The target is a DUF120 domain-containing protein from a Candidatus Bathyarchaeota archaeon: MHFKYSRYTTLYGLIVSGRGVASKFTSYRWFKEFIRDRFGFTPTPGTLNILLAPRSSIILQKILSNPNLGVKLEPPEGFKPAVLFKASILGVPSALVHPIIEGRRIELAEFVSPVNFRRSFNLKDLTPILVQLDIDK

The starting binder is a nanobody (VHH): QVQLVESGGGLVQAGGSLRLSCGASGTTFRINLMGWYRQASGKQRELVASITSQGYIKYADSVKGRFTISRDNAKNTVYLQMNSLKPEDTAVYYCKAMIYRDNSLYDYWGQGTQVTVSS

Predicted structure:
């Protein structure tokens, strides 16, 4: 019997606006139910988009290259598959949603959350932000 | 029961300084944001300054360079150092805390403390 530890890594970036691919999922009941069942919250519509700093992009790329990490989303026809990771932003449970699309830029990270961070925390574009990512999920 | 208690308000001459404090009690949850709002007579309540649990600070344009917000997470206390006070800063100052629980963010407000800046 050995200790089980949760591994968190911290990503750093700037809040950016714009439509992301994952934001399209957030209006559908199947996606809300998936997030609630696997991550324990009901997402609000839209995503928080973060342009990752170069060091954080490298970290995320390594995490994404490991097929044993993350929660796999196999969506209904017409949607791209995705890999998801549990996250925490400003102490609020969140999830990274990384759609599996050829040529996708890793530095443009999309997060779903139960709250609208920009409105609730009055956050502007280019605001620095830290994300704690749980790589065991 | 979450309770916010403000202190440090009062009467001060223009150019003077005041330090407001606000302690939060009655919660075991992380306080995701603490901040100060103010309401002058006949006006809407407006943001003065806020600070998140990660330390991100936002100021109203009218107070930048004169006011400094800070936070002591161990004491769940937020402070507002107000320097170079102007008559336009006269208002009731309210402490705010934002706490995530049960899939929602909840706002909690203090009762307010009067700041009066005389000419």
């Amino acid at each position: 019997m050995h200790f089980k530890y949760s591994r968190y890594t911290t990503l750093y970036g700037l809040i950016v606006s714009g439509r992301g691919v994952a934001s399209k999922f957030t209006s559908y009941r199947w996606f809300k139910e998936f997030i609630r069942d696997r991550f324990g919250f009901t997402p609000t519509p839209g995503t928080l988009n973060i342009l990752l700093a170069p060091r954080s992009s490298i970290i995320l790329q390594k995490i994404l290259s490991n097929p044993n990490l993350g929660v796999k989303l196999e969506p209904p026809e017409g949607f791209k598959p995705a890999v998801l990771f549990k996250a925490s932003i400003l102490g609020v449970p969140s999830a990274l949603v990384h759609p599996i699309i050829e040529g996708r830029r890793i530095e443009l990270a999309e997060f779903v959350s139960p709250v609208n961070f920009r409105r609730s925390f009055n956050l502007k574009d280019l605001t620095p932000i830290l994300v704690q990512l749980d790589i065991d999920k | 029961q979450v309770q916010l208690v403000e202190s440090g308000g009062g009467l001060v001459q223009a150019g003077g300084s005041l330090r407001l404090s606000c302690g939060a009690s009655g919660t075991t949850f992380r306080i995701n944001l603490m901040g100060w709002y103010r309401q002058a007579s006949g006006k809407q309540r407006e943001l003065v300054a806020s600070i998140t649990s990660q330390g991100y600070i936002k100021y109203a344009d009218s107070v930048k360079g004169r006011f400094t917000i800070s936070r002591d997470n161990a004491k769940n206390t937020v402070y507002l150092q107000m320097n170079s006070l102007k008559p336009e800063d006269t208002a009731v100052y309210y402490c705010k805390a934002m706490i995530y629980r049960d899939n929602s963010l909840y706002d909690y407000w203090g009762q307010g403390t009067q700041v009066t800046v005389s000419s």

The site combines strands, loops and a stretch of helix. The target offers hydrophobic side chains, including Leu90, Val92, Val115, Phe121 and Leu130, alongside backbone groups available for hydrogen bonding. All three of the nanobody's CDR loops take part. Numbering runs sequentially along each chain and follows no antibody scheme.

Every structure and outcome here is a computational prediction, with no experiment behind it. Each candidate is a mutant of the parent, the best design so far, and is compared with it.

## Candidate 1: Asn32 to Glu

Asn32, in CDR1, hydrogen-bonds to the backbone of target Leu90 and rests against target Phe121. With Glu in its place, predicted affinity is far lower, and no reliable binding arrangement emerges. Glu is longer and charged, and its side chain cannot donate a hydrogen bond, so it may be unable to keep the backbone link.

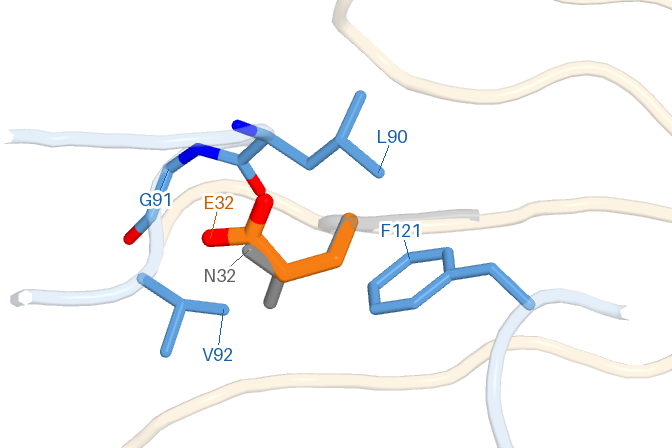
Asn32 (gray) to Glu (orange), overlaid on the parent's pose, with target Leu90, Gly91, Val92 and Phe121 in blue. Dashes in these pictures mark polar contacts in a single prediction; the description keeps to bonds found in a majority of the models.

## Candidate 2: Met98 to Gln

In CDR3, Met98 lies against target Ser120 and Phe121. Mutation to Gln is predicted to be severely damaging, leaving the nanobody's placement uncertain. The side chains have similar reach, but a polar amide probably suits the phenyl ring less well than a thioether does.

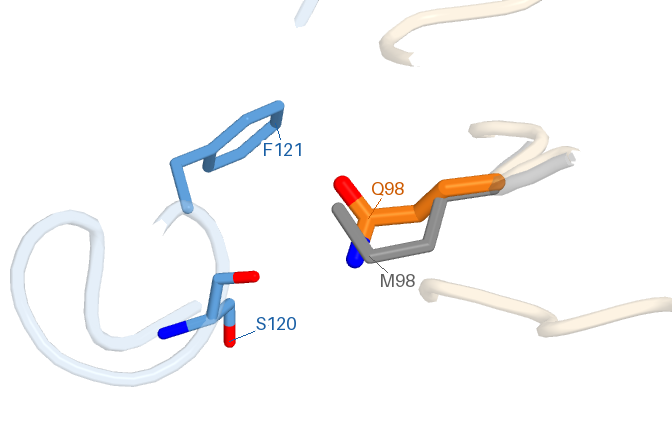
Met98 to Gln, overlaid on the parent's pose beside target Ser120 and Phe121.

## Candidate 3: Leu33 to Ile

Leu33 of CDR1, which also touches target Phe121, becomes its isomer Ile. Predicted affinity is much lower, and the complex cannot be modelled with confidence. Hydrophobicity hardly changes, which points to shape: Ile branches at the beta carbon, closer to the backbone.

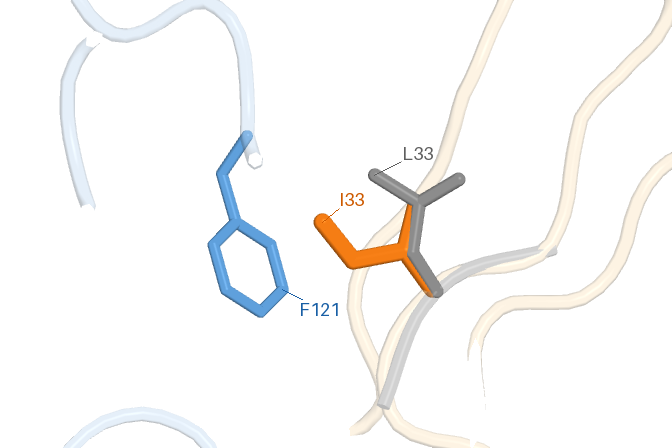
Leu33 to Ile, overlaid on the parent's pose beside target Phe121.

## Candidate 4: Ile57 to Thr

Ile57 sits in CDR2 and makes no lasting contact with the target. Replacing it with Thr is predicted to be advantageous, and this candidate becomes the parent. Thr57 makes no lasting contact either, so the contacts do not explain the gain.

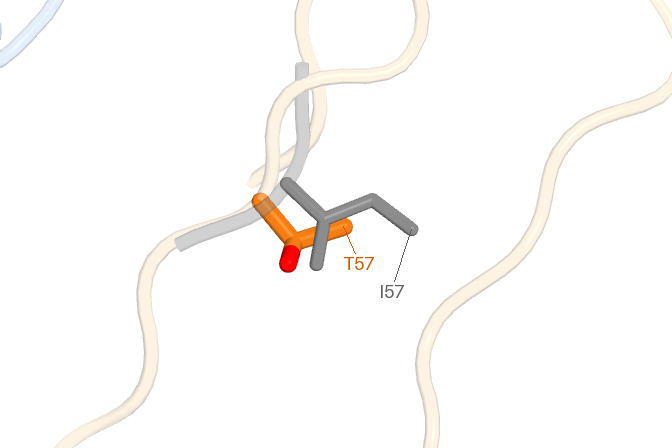
Ile57 to Thr, with no target residue near enough to be shown.

## Candidate 5: Thr52 to Ala

In the new parent, Thr52 of CDR2 grazes target Leu90, Phe121 and Leu123. Trimming it to Ala is predicted to be deleterious. Ala52 keeps only a faint contact with Leu90, although binder Asn32 gains a hydrogen bond to the backbone of target Gly91. Even loosely packed, Thr may fill useful space or support the loop.

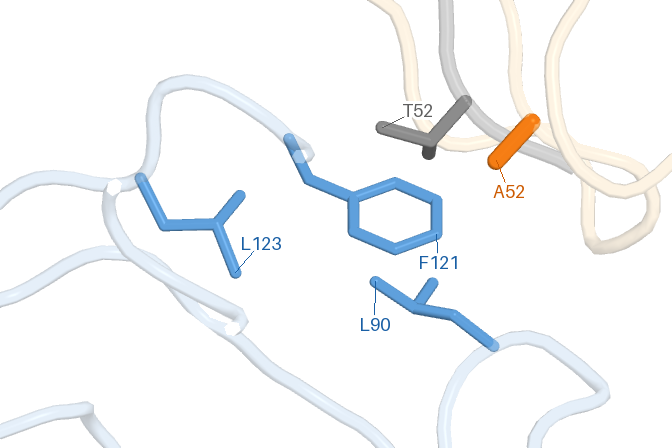
Thr52 to Ala, near target Leu90, Phe121 and Leu123.

## Candidate 6: Met98 to Ile

Ile replaces Met98, the binder's partner for target Ser120 and Phe121. The result is a far lower predicted affinity, with no dependable model of the bound state. Since both Gln and Ile fare badly, the position seems to need a nonpolar chain that is also long and flexible.

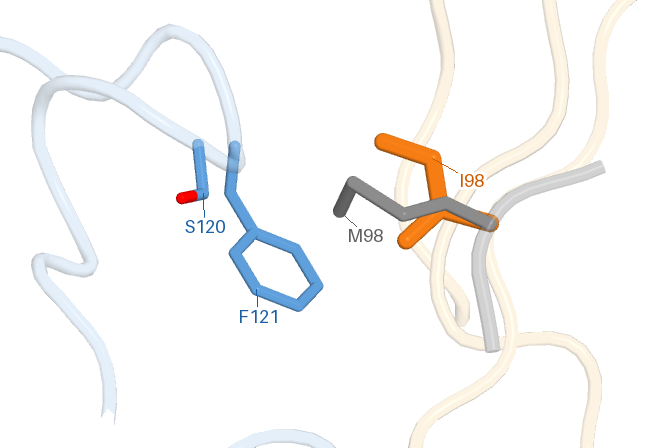
Met98 to Ile, with target Ser120 and Phe121.

## Candidate 7: Thr52 to Ile

Thr52, lightly touching target Leu90, Phe121 and Leu123, is enlarged to Ile. The mutation is predicted to be damaging. Yet Ile52 packs against Leu90 and Phe121, and binder Lys58 gains a hydrogen bond to the backbone of target Asn122. These additions do not account for the loss; Thr's size or hydroxyl may matter more.

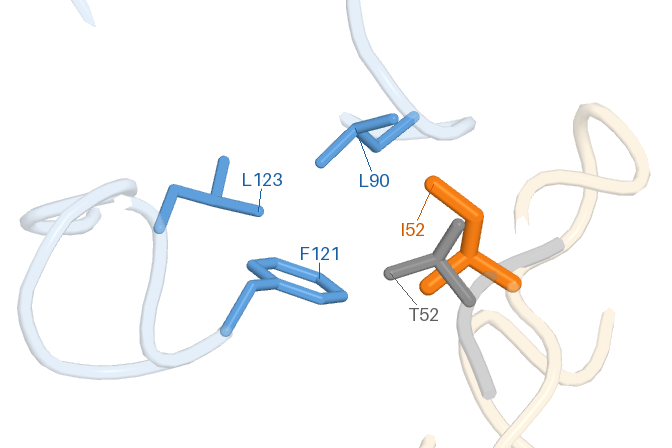
Thr52 to Ile, among target Leu90, Phe121 and Leu123.

## Candidate 8: Asn32 to Met

Met takes the place of Asn32, which bonds to the target backbone at Leu90 and contacts Phe121. This is predicted to be strongly deleterious, and the binding geometry becomes uncertain. Like Glu, Met is longer than Asn and lacks its amide, suggesting that a short hydrogen-bonding side chain is needed.

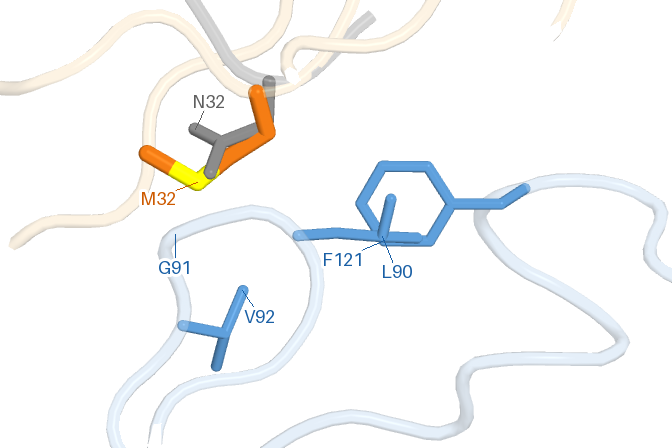
Asn32 to Met, with target Leu90, Gly91, Val92 and Phe121.

## Candidate 9: Leu33 to Val

Leu33, against target Phe121, is shortened to Val. Predicted affinity falls far below the parent's, and no trustworthy pose is found. Val shares Ile's beta branch, which strengthens the suspicion that bulk near the backbone fits poorly here.

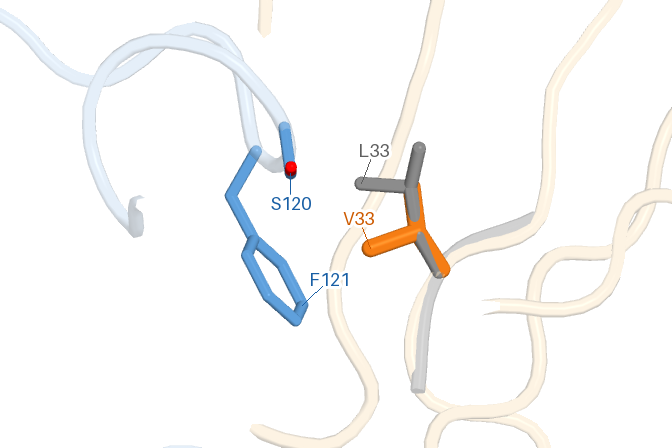
Leu33 to Val, overlaid on the parent's pose beside target Ser120 and Phe121.

## Candidate 10: Ser53 to Ile

Ser53 of CDR2 only brushes target Leu90. With Ile here, predicted affinity is higher, and the mutation joins Thr57 in the parent. Ile53 packs against Leu90, probably burying hydrophobic surface that the small, polar Ser leaves exposed.

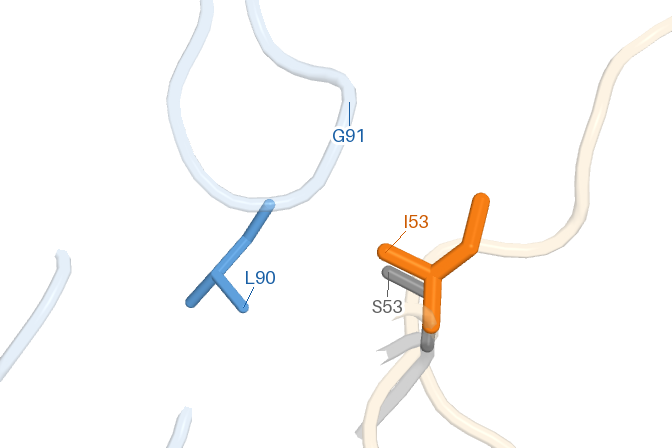
Ser53 to Ile, next to target Leu90 and Gly91.

## Candidate 11: Tyr56 to Glu

In this parent, Tyr56 of CDR2 rests on target Leu123 and Thr127. Exchanging it for Glu is predicted to be deleterious. Glu56 merely skims target Thr127 and Pro128. A carboxylate is costly to strip of water, and these uncharged neighbours probably offer little in return.

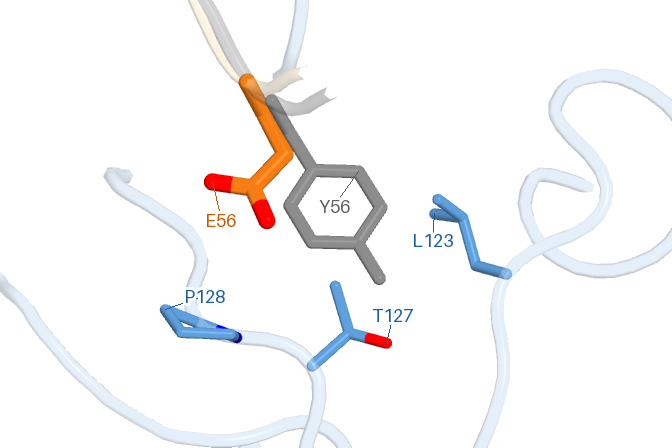
Tyr56 to Glu, with target Leu123, Thr127 and Pro128.

## Candidate 12: Tyr56 to Ile

The same Tyr56, lying on target Leu123 and Thr127, now becomes Ile. The mutation is predicted to be beneficial and is carried forward with Ile53 and Thr57. Ile56 packs against Thr127, while binder Asn32 gains a hydrogen bond to the backbone of target Gly91. A compact nonpolar side chain may let the loops settle more favorably on the site.

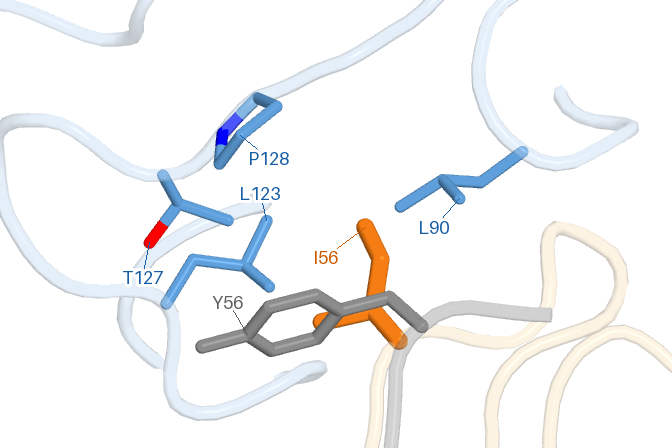
Tyr56 to Ile, with target Leu90, Leu123, Thr127 and Pro128.

## Candidate 13: Leu33 to Gly

Changing Leu33 to Gly removes a side chain that meets target Phe121. The effect is predicted to be neutral, and the parent keeps Leu. Gly33 has only marginal contact with the ring, so Leu's packing appears dispensable in this parent. The harm from Ile and Val may therefore come from awkward bulk, though they arise in earlier parents.

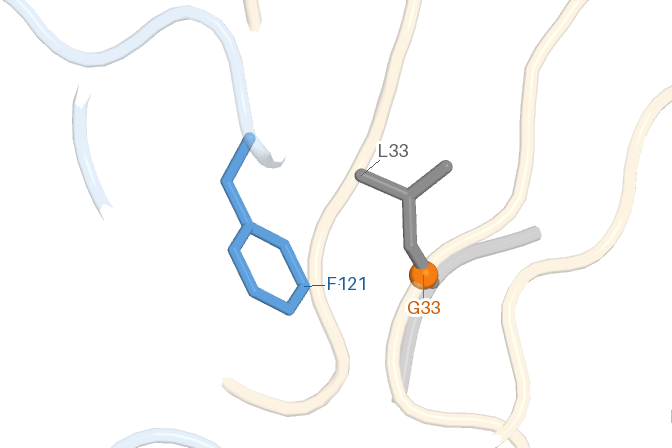
Leu33 to Gly, beside target Phe121.

## Candidate 14: Leu33 to Ile

Leu33, still against target Phe121, is mutated to Ile in the current parent. Predicted affinity is lower, though the drop is smaller than in candidate 3. Ile33 reaches Phe121, and binder Ser50 gains a hydrogen bond to target Asn122. However, binder Thr52 loses its packing with target Leu90, as does binder Met98 with Phe121. The beta branch may disturb the fit of surrounding residues.

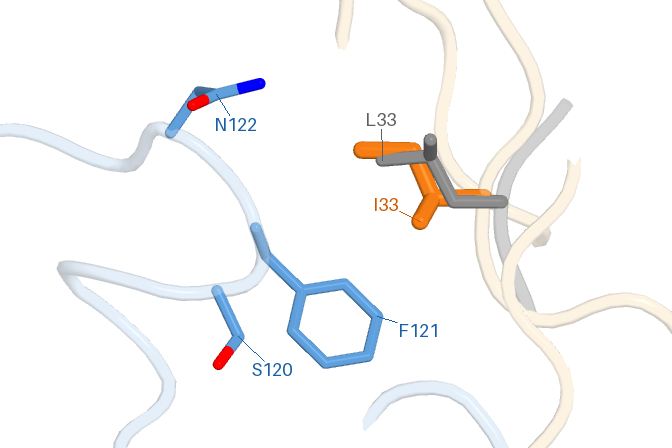
Leu33 to Ile, with target Ser120, Phe121 and Asn122.

## Candidate 15: Thr52 to Tyr

Thr52, which now packs against target Leu90, is replaced by Tyr. This is predicted to be highly damaging. Tyr52 contacts target Leu90, Phe121 and Leu123 and hydrogen-bonds to the backbone of Phe121. Elsewhere, binder Ile56 loses its packing with target Thr127, and binder Lys58 trades packing against target Asn122 for a hydrogen bond to its backbone. The large ring plausibly makes its contacts at the expense of the rest of CDR2.

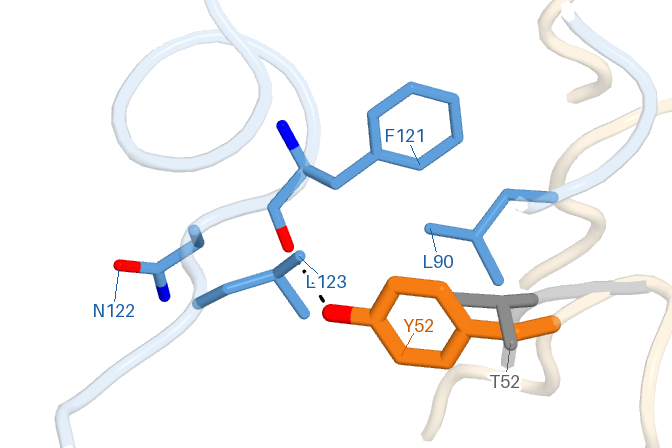
Thr52 to Tyr, among target Leu90, Phe121, Asn122 and Leu123.

## Candidate 16: Leu105 to Ile

Leu105 of CDR3 spans target Val115 and Phe121. Substituting Ile lowers predicted affinity. Ile105 keeps only the Val115 contact. Binder Asn103 loses its hydrogen bond and packing with target Thr42, and binder Asn32 loses its bond to target Gly91. New contacts, from binder Ser50 to target Asn122 and binder Thr52 to Phe121, do not compensate. Moving the branch seems to shift the fit across the interface.

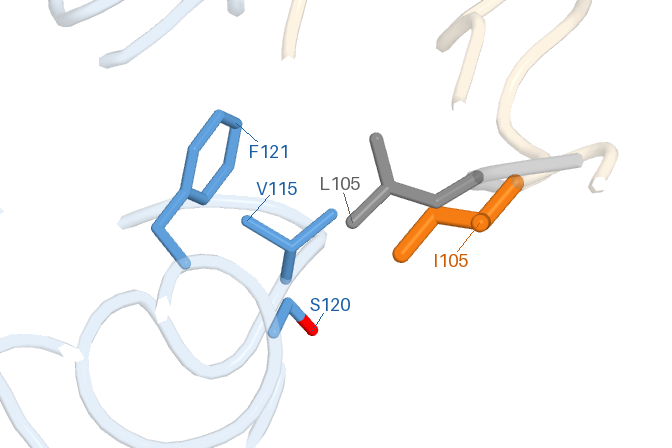
Leu105 to Ile, with target Val115, Ser120 and Phe121.

## Candidate 17: Ile56 to Trp

Ile56, resting on target Thr127, is enlarged to Trp. The mutation is predicted to be deleterious, so Ile stays. Trp56 covers target Thr127 and Pro128, and this wider contact does not itself explain the loss. With Tyr also trailing Ile, the position appears to prefer a compact aliphatic group to an aromatic ring.

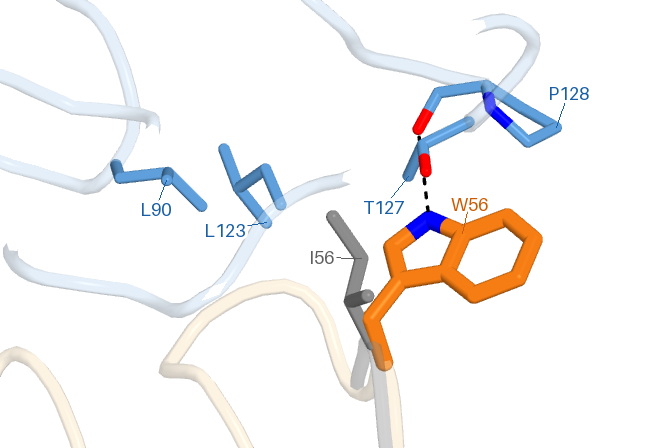
Ile56 to Trp, with target Leu90, Leu123, Thr127 and Pro128.

## The resulting design

The best design is candidate 12, which combines Ser53 to Ile, Tyr56 to Ile and Ile57 to Thr: QVQLVESGGGLVQAGGSLRLSCGASGTTFRINLMGWYRQASGKQRELVASITIQGITKYADSVKGRFTISRDNAKNTVYLQMNSLKPEDTAVYYCKAMIYRDNSLYDYWGQGTQVTVSS

All three mutations lie in CDR2. Predicted affinity is far higher than that of the starting nanobody, and the interface is modelled with confidence.

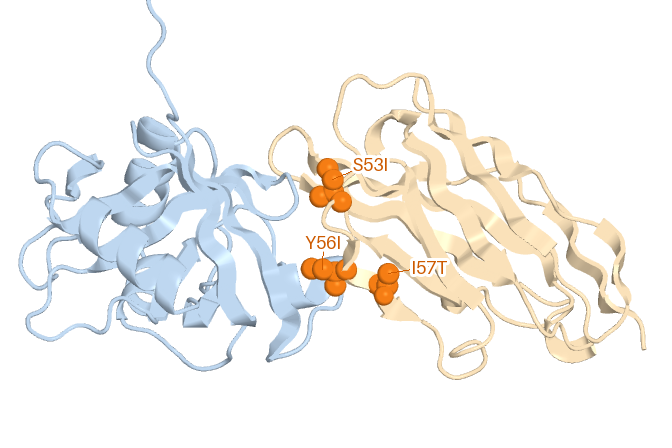
The final complex, with the target pale blue, the binder pale orange and the mutated side chains Ile53, Ile56 and Thr57 as orange spheres.

The predictions favor a binder that surrounds target Phe121 and Leu90 with side chains of the proper shape. Around Phe121, that means the short amide of Asn32, which also bonds to the target backbone at Leu90 and Gly91, the flexible nonpolar Met98, and Leu at 105. Binder position 33 accepts Leu or, in the final background, Gly. Around Leu90, the binder does best with the modest Thr52 and the hydrophobic Ile53. Compact Ile56 suits target Thr127, and Thr is favored over Ile at binder position 57 without a steady contact.

Other binder residues complete the modelled interface, though no mutation tests them. Gln54 meets target Leu90 and Leu130, Lys58 bonds to target Asn122, Tyr100 covers target Val92, Pro93, Pro114 and Val115, and Asn103 bonds to the backbone of target Thr42.

In the binder, the predictions disfavor beta-branched residues at 33, 98 and 105, Gln at 98, longer side chains lacking the amide at 32, shrinking or enlarging Thr52, and an acidic or aromatic group at 56. They favor side chains that preserve the fit of their neighbours, even over those that touch more of the target.